The binder covers a surface of a DUF3168 domain-containing protein from an unclassified Paenibacillus that is built mainly from β-strands, together with parts of the adjoining loops. The binder is a 119-residue nanobody, and both chains are numbered sequentially rather than by an antibody scheme. All structures here are computer models, and all effects on binding are predicted from them rather than measured.

Target sequence: MKAIMPTQTALYNFLKGNATLISKVKGVFDEVPQDQAFPYVVFGEFTSTPYKTFGRGGENVEAVIWVCSRYKGFKEAIDIGGVITELLDGDVDTKLTIAGYEHVMTKYKSAQTQRDNDGTTRYAILTFDILVQKQ

Starting nanobody: QVKLQESGGGLVQPGGSLRLSCASSVPIYRLHGMGWYRQAPGKQRELVAGILVNGIADYADSVKGRFTISRDDAKNTVFLQMNSLTTEDTAVYYCNAVEYYRSRELQYWGQGTQVTVSS

In silico complex, binder last:
């Protein structure tokens, strides 16, 4: 549990600081403002599981990230989701700055598309494992 | 899935050196970490050294200052440089790789290479 907030903060700063992503969305949020314009990114649930590797303790922080879109169809949500996935677990080594922890790696876990109850909002729901170790 | 090929073991006199290599069938930047364990006759397998993909290395107390683990991402290989060897270092040395796939920890092991330190 100790690594959840530092990891979420690092993800927020990393995503909000990326020019490609920011050019495609109206914002990146923990709590979505009233009447927020689409598309946007919002953090979902974070889960932490302890682990040890080679005797050193750490946490696997599972991070859920939602892409929210009102484009008719899933293309916009999927396109933005692809940008996030490439940034976090693409061909380029990405290092997150996580206060109190060493970022070891980020692994893409899964993605799914979903519609809201009335069908007007399209989601791409991304899940990542963010492996960290205590300094 | 991940196959590990060890090499560099053998017979050496006390005070001597050996360098073990472990080649991976996949790019090692995809693995959380790689390391070396050893097992002497009548003893349990024990960690010798490990190195994570971000370069963090950890060593057993018994080998600190004598052994150095390193990685070469271009060759998909992890090395264990063993210096100032003693008879207590005699064991089968196993390469280990740790991968996280869809939140599951997966471990892979090499076949082992014998290191014998004797006069």
């Amino acid at each position: 549990m100790k690594a959840i907030m530092p990891t979420q903060t690092a993800l927020y700063n990393f995503l909000k600081g990326n020019a490609t992503l920011i050019s495609k969305v109206k914002g990146v949020f923990d709590e979505v403002p009233q009447d927020q314009a689409f598309p946007y990114v919002v953090f979902g649930e974070f889960t932490s599981t302890p682990y040890k590797t080679f005797g050193r303790g750490g946490e696997n922080v599972e991070a859920v990230i939602w892409v929210c879109s009102r484009y008719k169809g899933f293309k916009e949500a999927i396109d933005i989701g692809g940008v996030i996935t490439e940034l976090l677990d693409g061909d380029v080594d990405t290092k997150l700055t996580i206060a109190g922890y060493e970022h070891v790696m980020t692994k893409y876990k899964s993605a799914q598309t979903q519609r809201d109850n009335d069908g007007t909002t399209r989601y791409a729901i991304l899940t990542f494992d963010i492996l960290v170790q205590k300094q | 899935q991940v196959k590990l090929q060890e090499s560099g073991g053998g017979l050496v006199q006390p005070g001597g050196s050996l360098r073990l290599s472990c080649a991976s069938s996949v790019p090692i930047y995809r693995l959380h970490g790689m390391g070396w364990y050893r097992q002497a006759p009548g003893k349990q397998r024990e960690l010798v050294a490990g190195i994570l993909v971000n370069g963090i290395a950890d060593y057993a107390d018994s080998v600190k200052g004598r052994f150095t683990i390193s990685r070469d991402d271009a060759k998909n290989t992890v090395f264990l440089q063993m210096n100032s060897l003693t008879t207590e270092d005699t064991a089968v040395y196993y390469c280990n790789a740790v991968e996280y796939y869809r939140s599951r920890e997966l471990q892979y092991w090499g076949q082992g290479t014998q290191v014998t330190v004797s006069s």

In the starting model, binder framework residues Y37 and L47 lie against target F54, CDR2 spans target T53 to R56 and the strand around V104, and CDR3 reaches target K109, D129 and L131. Each step modifies the best design so far, called the parent.

With G50L, the binder may well bind the target far less avidly. This CDR2 glycine only grazes target F54, whereas leucine packs against F54 and R56. Binder E105 gains a hydrogen bond to target T53, but binder H32 and L52 lose contacts with T53, and binder I56 leaves target R56. The added bulk seems to displace its neighbours, and glycine stays.

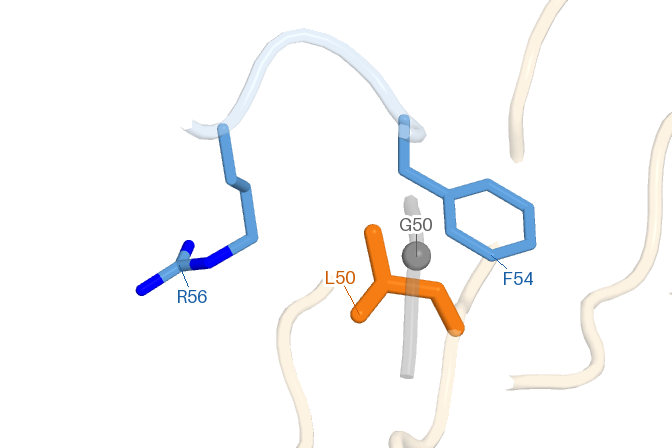
G50L near target F54 and R56, with the old side chain in gray, the new one in orange and target residues in blue. Dashes in these pictures mark polar contacts in a single prediction; the text goes by what most predictions agree on, which may be fewer bonds.

Under the G50P/N54L variant, interaction with the target is predicted to be strongly disfavoured. In the parent, N54 of CDR2 hydrogen-bonds to the backbone of target H103 and rests on V104. Leucine cannot make that bond, and proline restricts the backbone at position 50. However, the variant has no reliable modelled pose, and neither replacement can be blamed alone. Both are discarded.

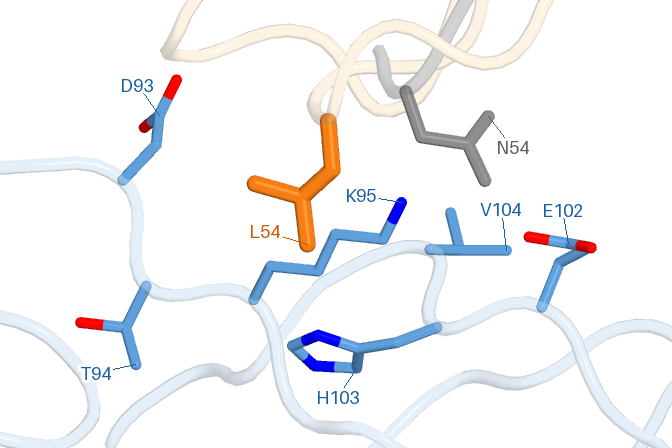
N54L amid target D93 to K95 and E102 to V104.

If S103N were made, binding would probably be compromised. This CDR3 serine hydrogen-bonds to target K109 and D129, with a further bond from its backbone to D129. Asparagine exchanges all this for a bond to target N60, apparently too little compensation, so serine remains.

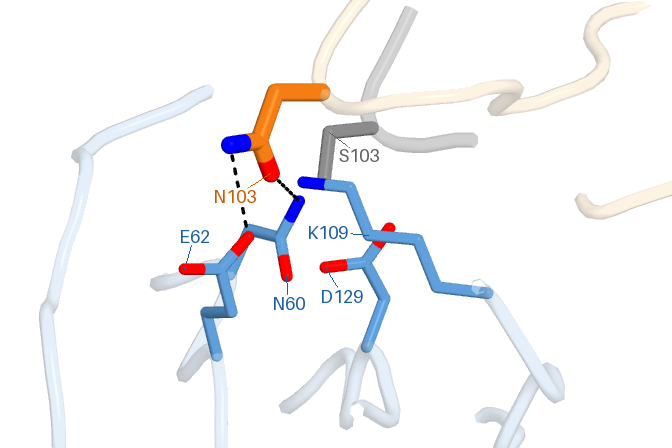
S103N with target N60, E62, K109 and D129.

Following Y29R/I56R, the target is expected to be bound better than by the parent. In CDR1, Y29 skims target M105, and arginine also comes within loose reach of the acidic D91 and D93. In CDR2, I56 packs against target R56 and E102. Its replacement still lies against target R56, despite their like charges, and hydrogen-bonds to the backbone of target K134. Either arginine could account for the gain, and the pair enters the parent together.

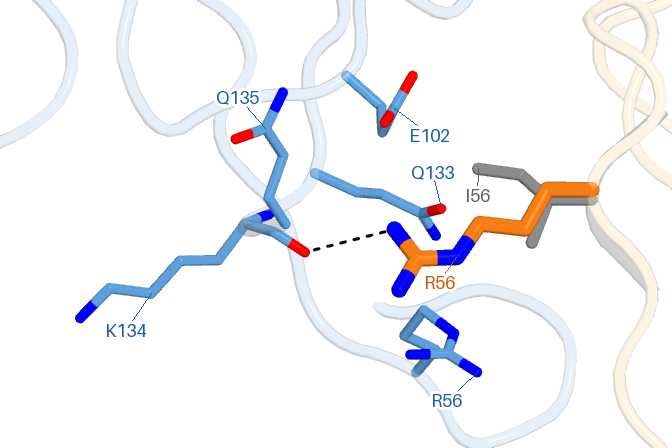
I56R among target R56, E102, Q133, K134 and Q135.

For R102L, the prediction is no real change. Arginine and leucine at this CDR3 position both make only marginal contact with target K109 and D129, which may explain why the charge is dispensable. Binder L52 gains packing against target Q133 without evident benefit, and the parent stands.

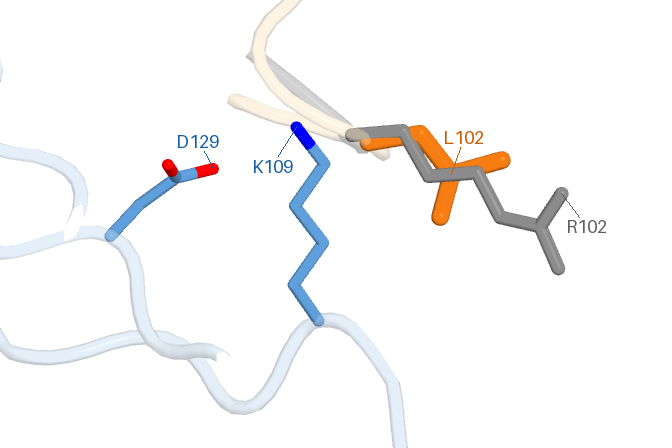
R102L beside target K109 and D129.

With L31I, the binder may well bind the target just as before. Either isomer at this CDR1 position merely brushes target M105, so moving the branch point has little to act on. Leucine is retained.

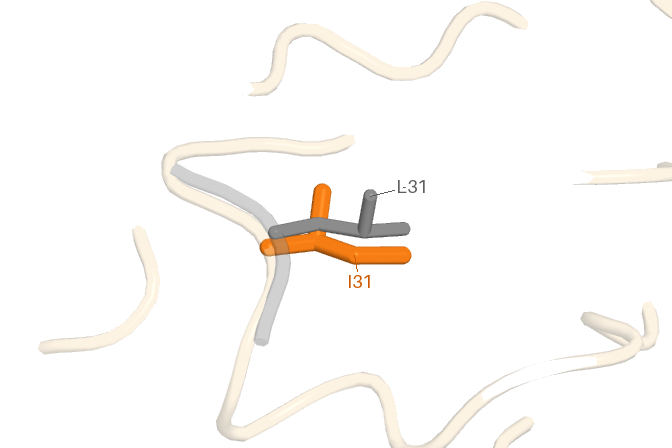
L31I, with no target residue near enough to be drawn.

Under the N54D variant, the modelled interaction is strongly disfavoured. Aspartate lacks the amide group with which asparagine can donate a hydrogen bond to the backbone of target H103, and it sits only loosely by target V92, K95, H103 and V104. Binder L52 also leaves target V104, and binder R56 loses its bond to K134. New contacts from binder R30, V53 and R56 to target K107, V92 and E102, respectively, do not make up for this. N54 probably anchors CDR2, and it is kept.

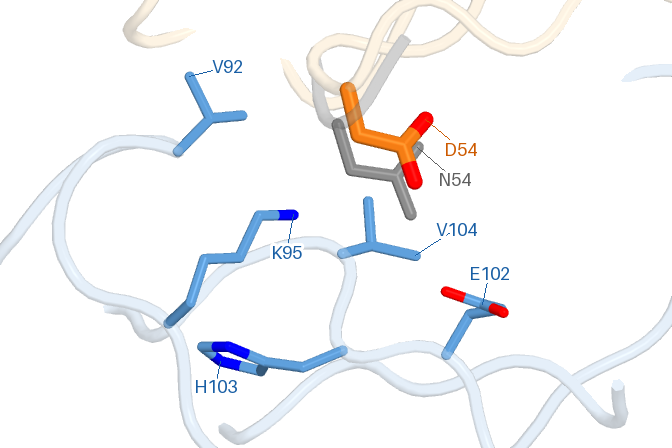
N54D with target V92, K95 and E102 to V104.

If H32L were made, binding would probably be improved. The CDR1 histidine contacts target Y51, T53, V104 and L131 and hydrogen-bonds to T53, while leucine simply packs against T53, M105 and L131. Binder R56 gains a hydrogen bond to target Q133, and binder Y100 shifts from target Y51 to pack against D129 and bond to N60. An aliphatic side chain plausibly suits this largely nonpolar patch, though the neighbouring adjustments may contribute. H32L joins the parent.

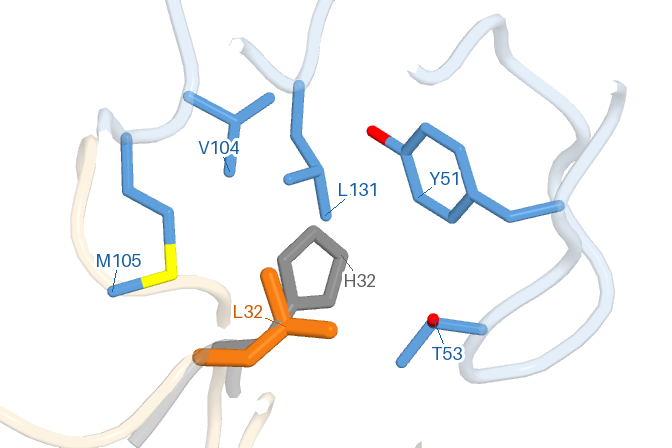
H32L against target Y51, T53, V104, M105 and L131.

Following R30K, the target is expected to be bound as well as by the parent. Lysine reproduces both the salt bridge from this CDR1 arginine to target D89 and its hydrogen bond to the G90 backbone. Either long cation seems to serve, and arginine stays.

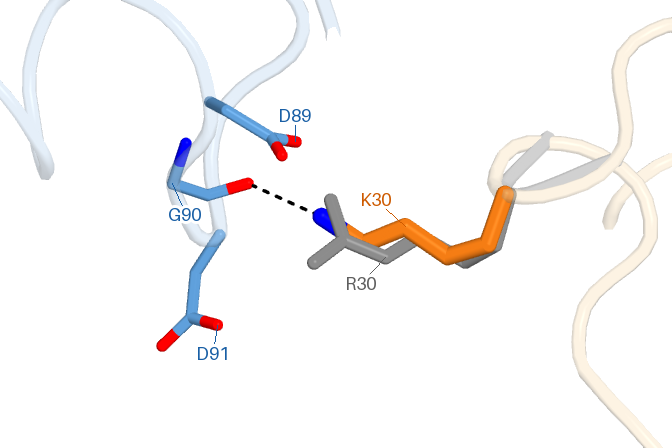
R30K beside target D89, G90 and D91.

V53F brings a probable impairment. The CDR2 valine packs against target V104 and M105, whereas phenylalanine keeps only M105. The ring presumably fits less well where the compact valine sits, and it is not adopted.

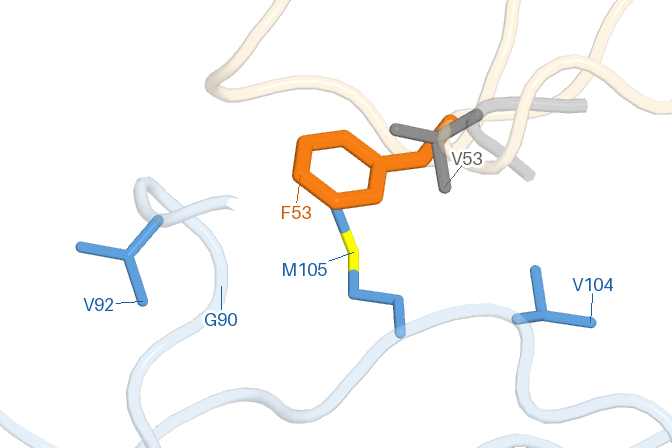
V53F near target G90, V92, V104 and M105.

With N96W, the binder may well bind the target much less avidly. At the base of CDR3, asparagine scarcely reaches target F54, and tryptophan packs against it. In exchange, binder V98 loses F54, binder R29 loses a salt bridge it makes to target D93 in the parent, and the backbone of binder S103 loses its bond to target D129. As at position 50, bulk beside F54 appears to unsettle the wider interface, so asparagine remains.

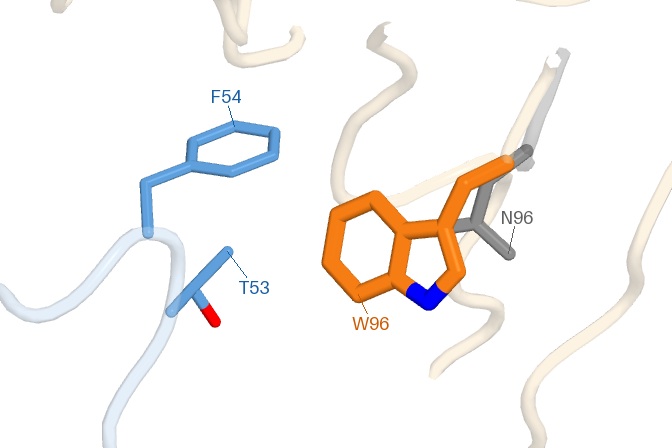
N96W next to target T53 and F54.

Under the S103Q variant, the interaction is predicted to be essentially unaffected. Glutamine gives up the bonds from serine to target K109 and D129, but bonds to target E62 and packs against K109. Meanwhile, binder Y100 gains packing against target K107 and a hydrogen bond to D129. These gains may supply the compensation that asparagine lacked. With no net advantage, serine is kept.

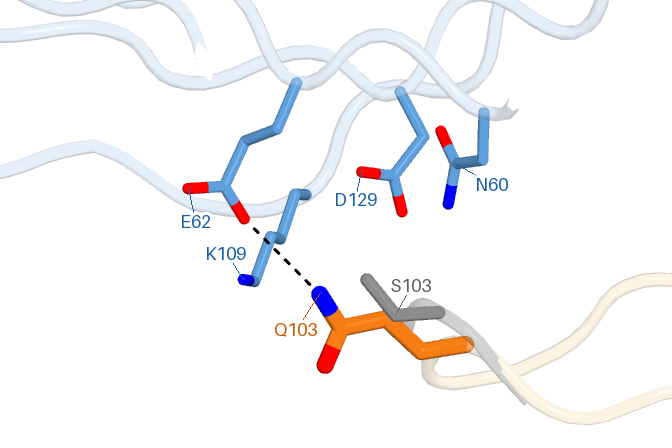
S103Q with target N60, E62, K109 and D129.

If Y100R were made, binding would probably be little changed. The CDR3 tyrosine hydrogen-bonds to target N60 and packs against D129 and L131. Arginine preserves the N60 and L131 contacts and lies against target K107 instead of D129, seemingly an even trade. The parent is unchanged.

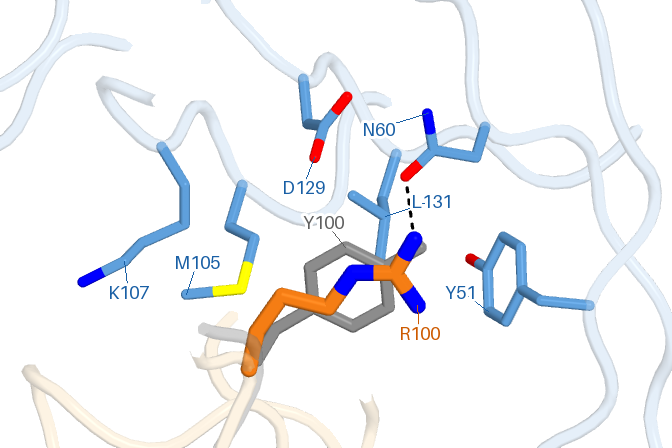
Y100R among target Y51, N60, K107, D129 and L131.

Following Y100W, the target is expected to be bound better than by the parent. Tryptophan gives up the hydrogen bond to target N60, but packs against Y51, N60, K107 and L131 and bonds to D129. The broad indole probably covers this patch more fully than tyrosine or arginine while still offering a hydrogen-bond donor. Y100W is carried forward.

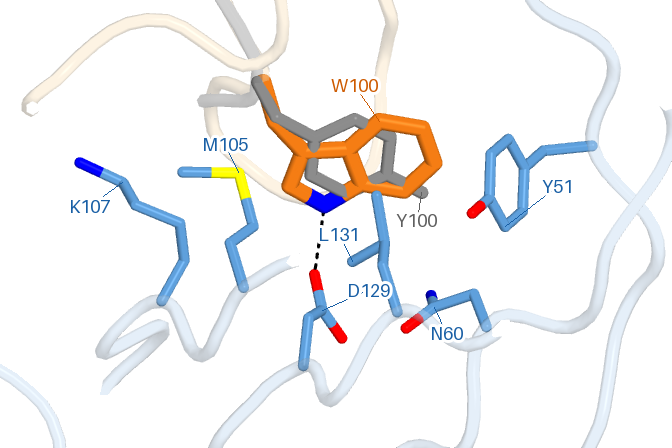
Y100W among target Y51, N60, K107, D129 and L131.

For L52Y, the prediction is a draw. Tyrosine retains the packing of this CDR2 leucine against target T53, F54 and V104, and adds contact with Q133 and a hydrogen bond to the T53 backbone. The contacts do not explain why this brings no gain. Leucine stays.

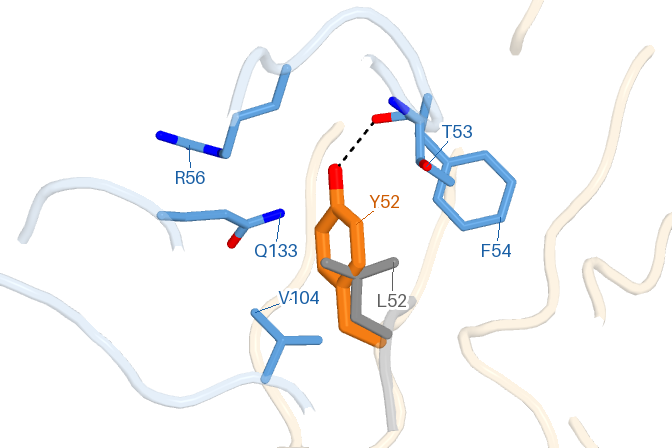
L52Y with target T53, F54, R56, V104 and Q133.

With V53W/W100F, the binder may well bind the target far less avidly. Tryptophan at 53 extends beyond target V104 to E102 and Q133, while binder L52 and N54 lose V104 and N54 loses its bond to the H103 backbone. Phenylalanine at 100 packs against target N60, D129 and L131, but forfeits Y51, K107 and the hydrogen bond to D129. Binder L32, L52 and S103 gain contacts with target Y51, R56 and E62, respectively. Crowding in CDR2 and reduced coverage by CDR3 are both plausible causes that this step cannot separate, and neither replacement is kept.

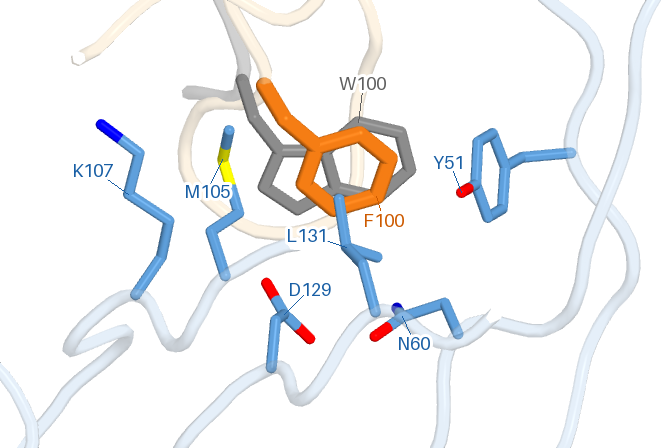
W100F among target Y51, N60, K107, D129 and L131.

The best design overall is therefore Y29R/H32L/I56R/Y100W, which has a confidently modelled interface and is predicted to bind far better than the starting nanobody.

Final sequence: QVKLQESGGGLVQPGGSLRLSCASSVPIRRLLGMGWYRQAPGKQRELVAGILVNGRADYADSVKGRFTISRDDAKNTVFLQMNSLTTEDTAVYYCNAVEWYRSRELQYWGQGTQVTVSS

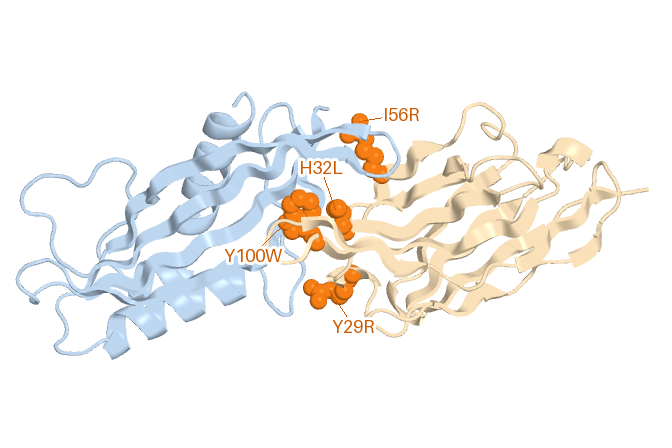
The final complex, with the target in pale blue, the binder in pale orange and side chains that differ from the start as orange spheres.

For this target, the predictions favour a nonpolar centre bordered by polar contacts. Binder Y37, L47, L52 and V98 surround target F54, with tyrosine an equal alternative at 52. Leucine at 32 suits target T53, M105 and L131, compact valine at 53 suits V104, and tryptophan at 100 spans Y51, N60, K107 and L131 while bonding to D129. Around these, the models favour asparagine at 54 for the target H103 backbone, and serine or glutamine at 103 near target K109. Basic residues at binder 29 and 30 pair with target D93 and D89, while binder R56 bonds to Q133 and K134 and binder D58 pairs with target R56. The arginines at 29 and 56 are supported only as a pair.

The predictions argue against bulk at binder 50 and 96, an aromatic ring at 53, aspartate at 54 and asparagine at 103. On this surface, a new contact tends to be a poor bargain when it dislodges those the neighbouring residues already make.